# A nanobody against the β-sheet of ribosomal protein bS6

The target is bS6, a protein of the small ribosomal subunit, here from Actinomycetota.

Target sequence: MRNYELVVIFDPTLEEEALEKELSKITSLIEKEKCIVSNVDKWGIRRLAYPIKKQESGYYVVIYFEGNKDIISELDRINKINDKILRHLIVKSDES

Starting nanobody sequence: QVQLVESGGGSVQAGGSLRLSCAASGYTSSIRTFGWFRQAPGKEREGVAALWILLDLLYYADSVKGRFTVSLDNAKNTVYLQMNSLKPEDTALYYCAASSRFYTIERMLSGTSYWGQGTQVTVSA

The site is a sheet face where the target's V7, W43, V62, L89 and V91 form a hydrophobic patch, bordered by E5, D41, R46, Y60, Y64 and R87. The nanobody covers it mainly with CDR2 and CDR3. Numbering is sequential along each chain, without an antibody scheme.

All structures and binding changes here come from computational prediction, with nothing measured at the bench. Each design is built on the reference, the best design so far, and compared with it. Substituted residues always belong to the binder, and their contact partners to the target.

## CDR2 and the surface around W43

The first design is S30T+L57Q. S30 in CDR1 grazes the target's D94, while L57 in CDR2 lies against W43, R46 and Y60. If these substitutions were made, binding would probably be compromised. T30 sits more closely against D94, and Q57 hydrogen-bonds to Y60 and the R47 backbone but leaves W43 and R46. The new polar bonds may not repay the lost nonpolar contact.

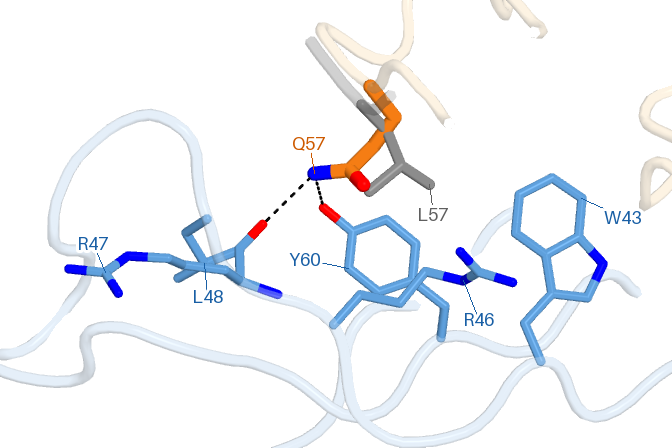
L57Q beside target W43, R46, R47 and Y60, with the old side chain gray, the new one orange and target residues blue. Each close-up shows one of several predicted models, with close polar atoms joined by dashes; the discussion ignores those that don't recur across predictions.

In L55F+T112F, CDR2's L55 starts against the target's V7 and W43, and CDR3's T112 has no lasting partner. Modelled with the target, this variant appears a much weaker binder and finds no reliable placement. A phenyl ring may be too bulky at 55, though F112 could also be responsible.

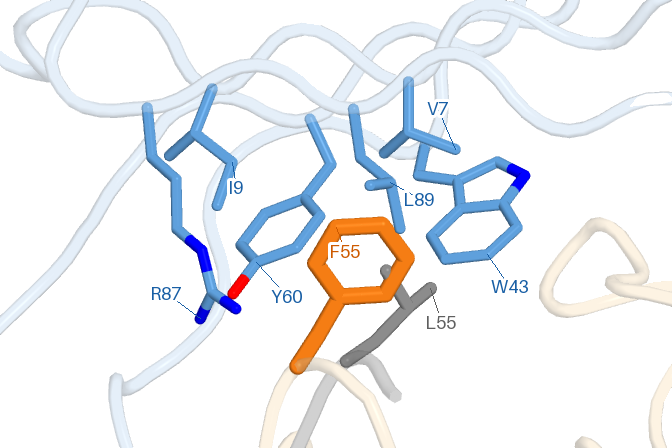
L55F near target V7, W43, R87 and L89.

W52Y changes a CDR2 ring that rests on the target's W43. The mutant should bind about as well as the reference. Y52 keeps the contact, suggesting that a smaller aromatic can do this job. The starting design remains the reference.

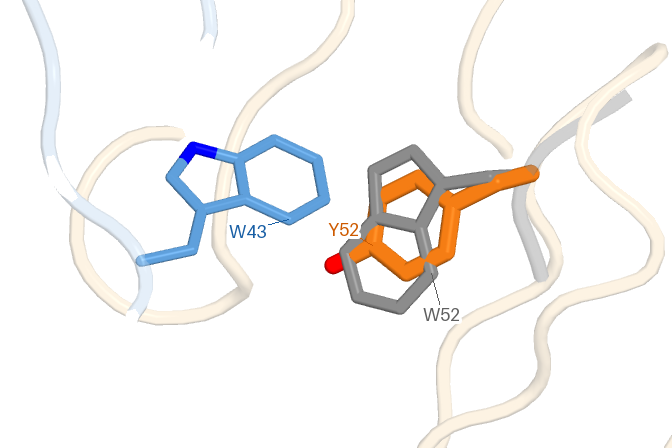
W52Y beside target W43.

## The flanks of the hydrophobic patch

Y27N+Y103T+T112D alters two residues without regular partners, plus CDR3's Y103, which brushes the target's W43 and Y64. Here predicted binding suffers badly. N27 just reaches S96, T103 brushes only W43, and D112 stays unengaged. Binder L55 gains L89, while binder F102 loses V62. A shift in CDR3 is plausible, but cannot be assigned to one substitution.

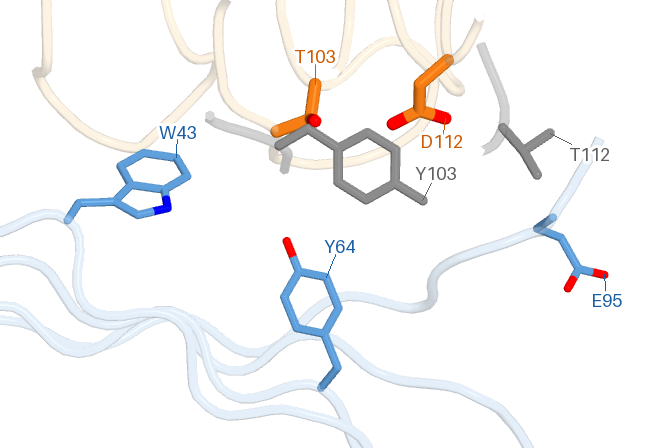
Y103T and T112D, with target W43, Y64 and E95.

In D56V+T104I, D56 of CDR2 initially skims the target's A49 and Y50, and T104 of CDR3 leans on W43. This pair would probably weaken binding. V56 nestles among target L48, A49, Y50, I52 and R87, and its backbone hydrogen-bonds to A49 and Y60. I104 retains W43. However, binder L54 loses its backbone bond to R87 and F102 loses V62, so the new contacts may pull the binder off its original seat.

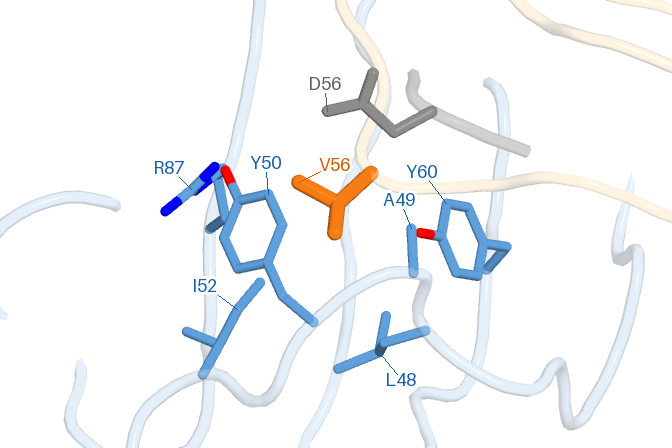
D56V among target L48, A49, Y50, I52, Y60 and R87.

Y103L+T112N again changes the tyrosine at the fringe of W43 and Y64, along with the unpartnered threonine. The modelled variant is seemingly a stronger binder and becomes the reference. L103 makes the same light contacts and N112 has no consistent partner, so the interface does not explain the gain.

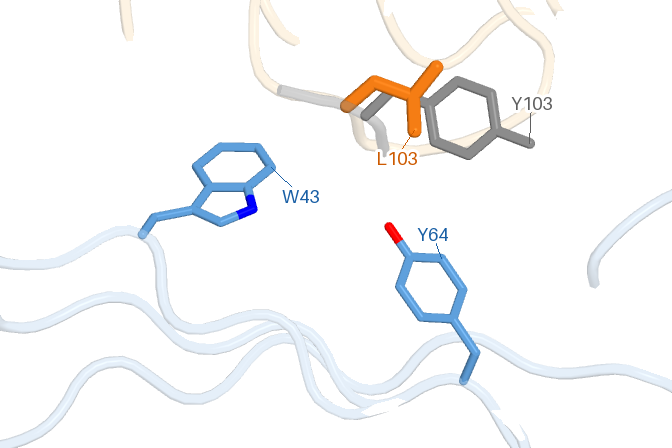
Y103L beside target W43 and Y64.

## Where CDR2 and CDR3 meet the sheet

L57F+F102T changes two well-connected residues. L57 touches the target's W43, R46 and Y60. F102 in CDR3 lies among E5, V7, W43, V62 and V91, with backbone hydrogen bonds to E5 and Y64. The mutant should bind far less tightly than the reference, and no trustworthy complex emerges. Threonine probably cannot fill the ring's space, and F57 may add crowding.

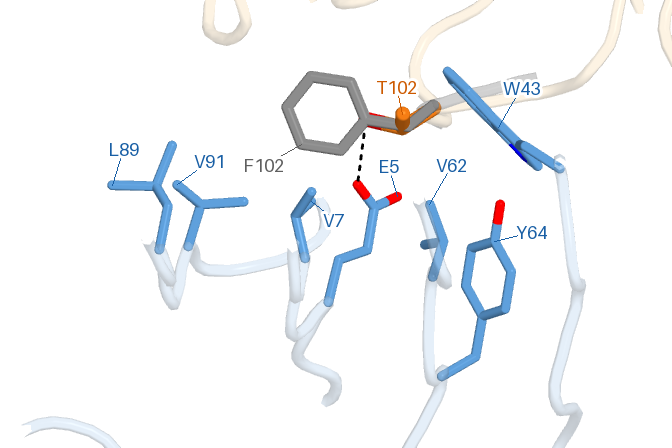
F102T amid target E5, V7, W43, V62, Y64, L89 and V91.

Next is Y27R+L55I+R107N. Y27 lightly meets the target's D94, L55 touches V7 and W43, and CDR3's R107 forms a salt bridge with D41. Predicted binding is essentially unaffected, and the reference stays. R27 grazes S96, I55 keeps only V7, and N107 hydrogen-bonds to D41. A neutral donor apparently can replace the salt bridge, unless the substitutions offset one another.

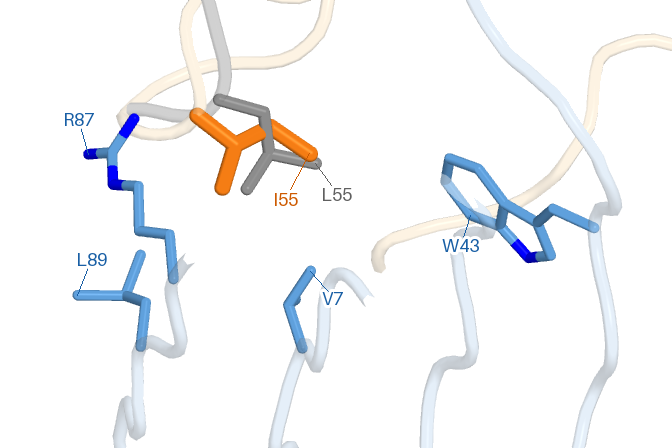
L55I near target V7, W43, R87 and L89.

W52F+L103Y+R107P changes W52 on the target's W43, L103 at the edge of W43 and Y64, and R107 opposite D41. Together these would probably impair binding severely, and the model cannot place the binder with confidence. Proline offers D41 no donor and may distort CDR3. The ring change and restored tyrosine could also contribute.

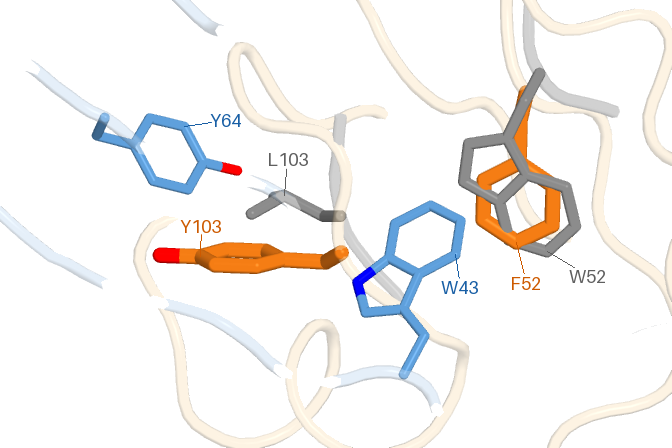
W52F and L103Y beside target W43 and Y64.

F102L alone changes the ring seated among the target's E5, V7, W43, V62 and V91. In the modelled complex, it looks like a weaker binder. L102 keeps both backbone bonds and touches E5 and W43, but loses all three valines. Binder L54 also loses its bond to R87, and R101 its packing against E5. Hydrophobicity alone seems insufficient without the ring's breadth and reach.

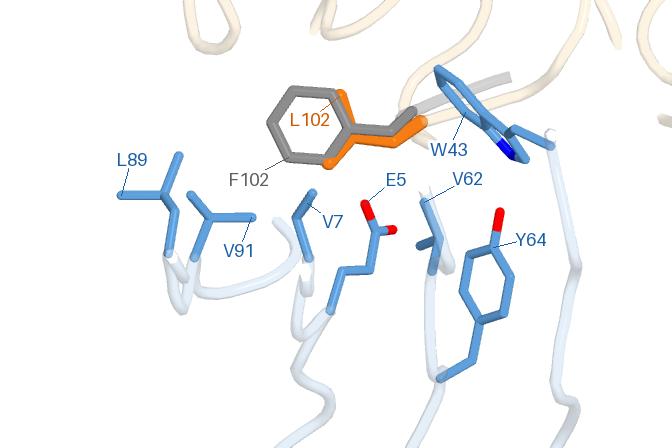
F102L amid target E5, V7, W43, V62, Y64, L89 and V91.

L57Y+R107W puts aromatics in place of the leucine against the target's W43, R46 and Y60 and the arginine paired with D41. This mutant is expected to bind much more weakly than the reference, with no dependable binding orientation. Either ring may be too bulky, and tryptophan also gives up the charge pairing.

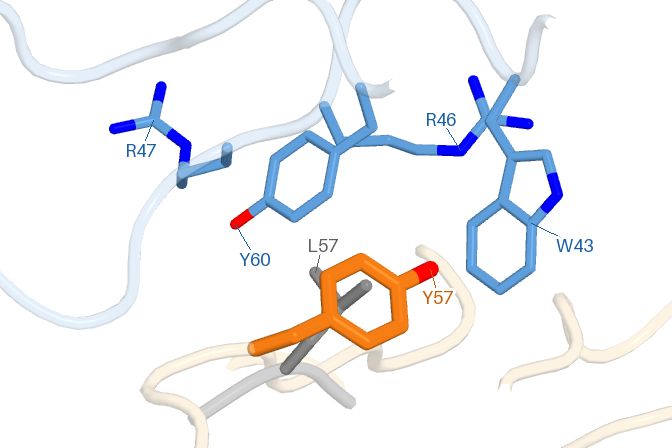
L57Y near target W43, R46, R47 and Y60.

## The rim around E5 and V91

In R32G+L54I, CDR1's R32 begins against the target's V91 and hydrogen-bonds to the K92 backbone. L54 rests on L89 and bonds to R87 through its backbone. With this pair, predicted binding declines. G32 has no lasting contact, while I54 only skims L89 and loses the R87 bond. Removing the long side chain and moving the leucine's branch point probably loosen this edge, in unknown proportions.

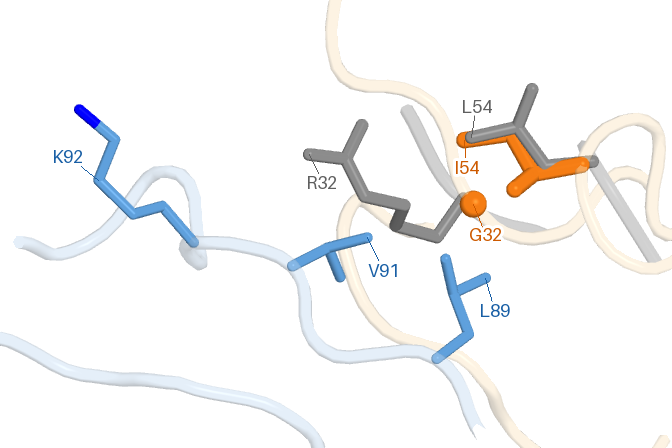
L54I and R32G near target L89, V91 and K92.

R101H replaces a CDR3 arginine that lies against the target's E5 and Y64 and forms a salt bridge with E95. This substitution would probably improve binding, and it is carried into the reference. H101 both contacts and hydrogen-bonds to E5, giving up Y64 and E95, while binder F102 no longer presses against E5. A compact donor aimed at the sheet may be worth more than a flexible salt bridge to the target's tail.

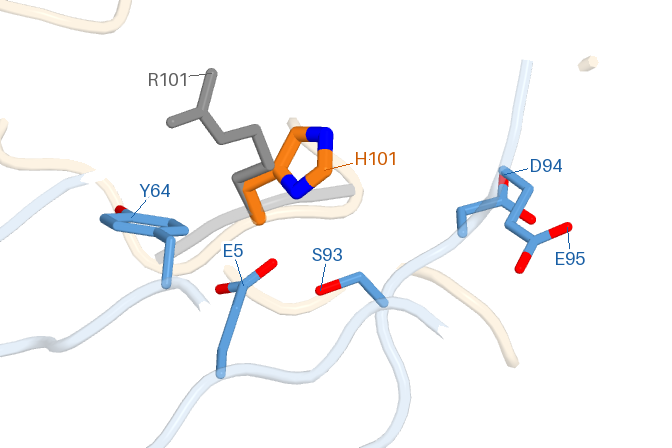
R101H with target E5, Y64, S93, D94 and E95.

## The groove by R46 and Y60

L57T shortens the side chain spanning the target's W43, R46 and Y60. The variant is modelled as a weaker binder. T57 touches and hydrogen-bonds to Y60 but loses the other two, although binder L55 gains L89 and F102 regains E5. This single substitution supports what glutamine suggested: a polar bond here does not replace leucine's nonpolar span.

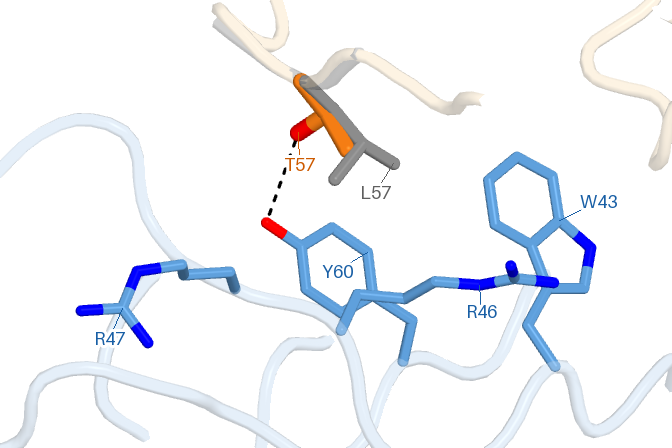
L57T near target W43, R46, R47 and Y60.

S30Y+L57A changes S30, now without a regular partner, and the same leucine against W43, R46 and Y60. The mutant should bind far less well than the reference. Y30 reaches the target's D94, but A57 holds no contacts. Binder L54 and F102 both lose L89, while L55 gains it and F102 regains E5. An emptied groove is a likely cause, though Y30 may share the responsibility.

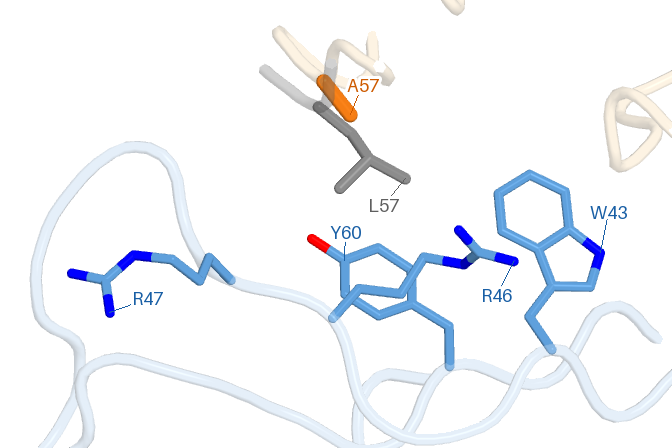
L57A near target W43, R46, R47 and Y60.

## The loops across the sheet face

H101R+L103Y+T104P changes H101, bonded to the target's E5, L103, lightly touching W43 and Y64, and T104, resting on W43. Computed binding drops sharply. R101 forms a salt bridge with E5 and touches Y64, Y103 grazes W43, and P104 stays against it. Binder R32 and E106 gain salt bridges to E5 and R46, but binder K65 approaches the like-charged R47. F102 loses L89 and its backbone bond to E5, and L57 loses R46. Undoing two earlier substitutions and adding proline seems to unsettle the central contacts, which the salt bridges do not rescue.

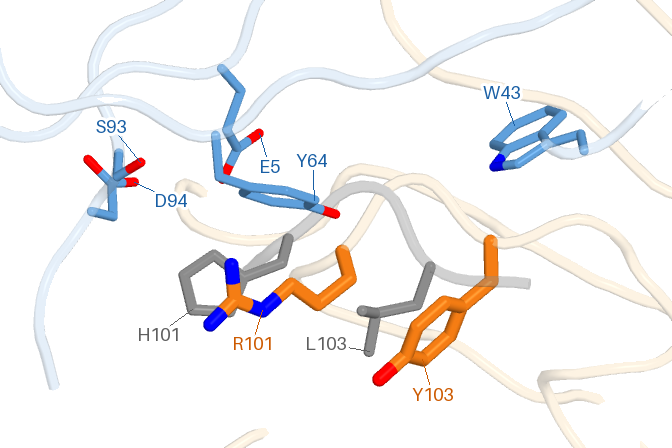
H101R and L103Y with target E5, W43, Y64, S93 and D94.

R32V+L55V shortens R32, which meets the target's V91 and K92 backbone, and L55, here touching V7. The modelled variant appears a much weaker binder. V55 keeps V7, but V32 engages nothing consistently and binder F102 loses L89. As with glycine, the loss of arginine's reach is a likely contributor, though neither design isolates it.

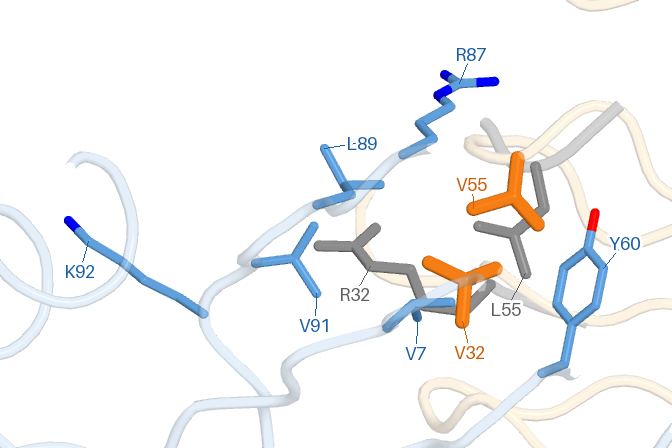
L55V and R32V near target V7, R87, L89, V91 and K92.

I53T+L58T+S100P changes two CDR2 residues with no lasting target contact, plus CDR3's S100, which skims E5 and D94. This mutant should bind more tightly than the reference, and replaces it. Contacts at all three positions are unchanged and do not explain the gain. Proline might stiffen CDR3 and the threonines might suit solvent exposure, but their effects cannot be separated.

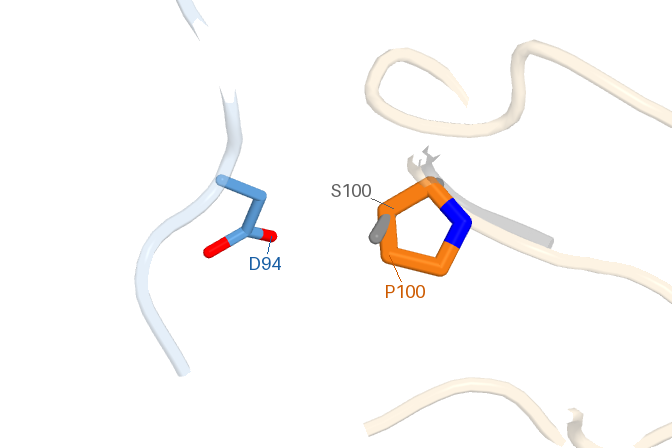
S100P near target D94.

## What the site asks of a binder

The best design carries I53T+L58T+S100P+R101H+Y103L+T112N. It has a confidently modelled interface and is predicted to bind far better than the start.

Final sequence: QVQLVESGGGSVQAGGSLRLSCAASGYTSSIRTFGWFRQAPGKEREGVAALWTLLDLTYYADSVKGRFTVSLDNAKNTVYLQMNSLKPEDTALYYCAASPHFLTIERMLSGNSYWGQGTQVTVSA

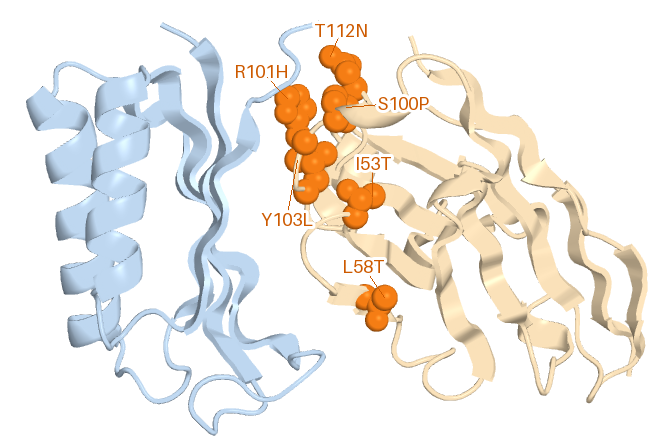
The final complex, with the target pale blue, the binder pale orange and side chains that differ from the start as orange spheres.

The predictions favor a closely fitted hydrophobic centre. Binder F102 covers the target's V7, W43, V62, L89 and V91, while its backbone bonds to E5 and Y64. Leucine at 57 spans W43, R46 and Y60. Tryptophan or tyrosine at 52 and T104 also meet W43, while L54 covers L89 and leucine, or perhaps isoleucine, at 55 covers V7.

At the rim, they favor histidine at 101 facing the target's E5, arginine at 32 reaching V91 and the K92 backbone, and arginine or possibly asparagine at 107 facing D41. T53, T58, P100, L103 and N112 are worth keeping as the groups in which they arrived, despite making little direct contact.

The predictions argue against shrinking F102 or shortening L57. With less certainty, since other substitutions came along, they disfavor aromatics at 55, 57 or 107, proline at 104 or 107, and a short side chain at 32. New peripheral contacts are best avoided when they cost the binder its fit on the central patch.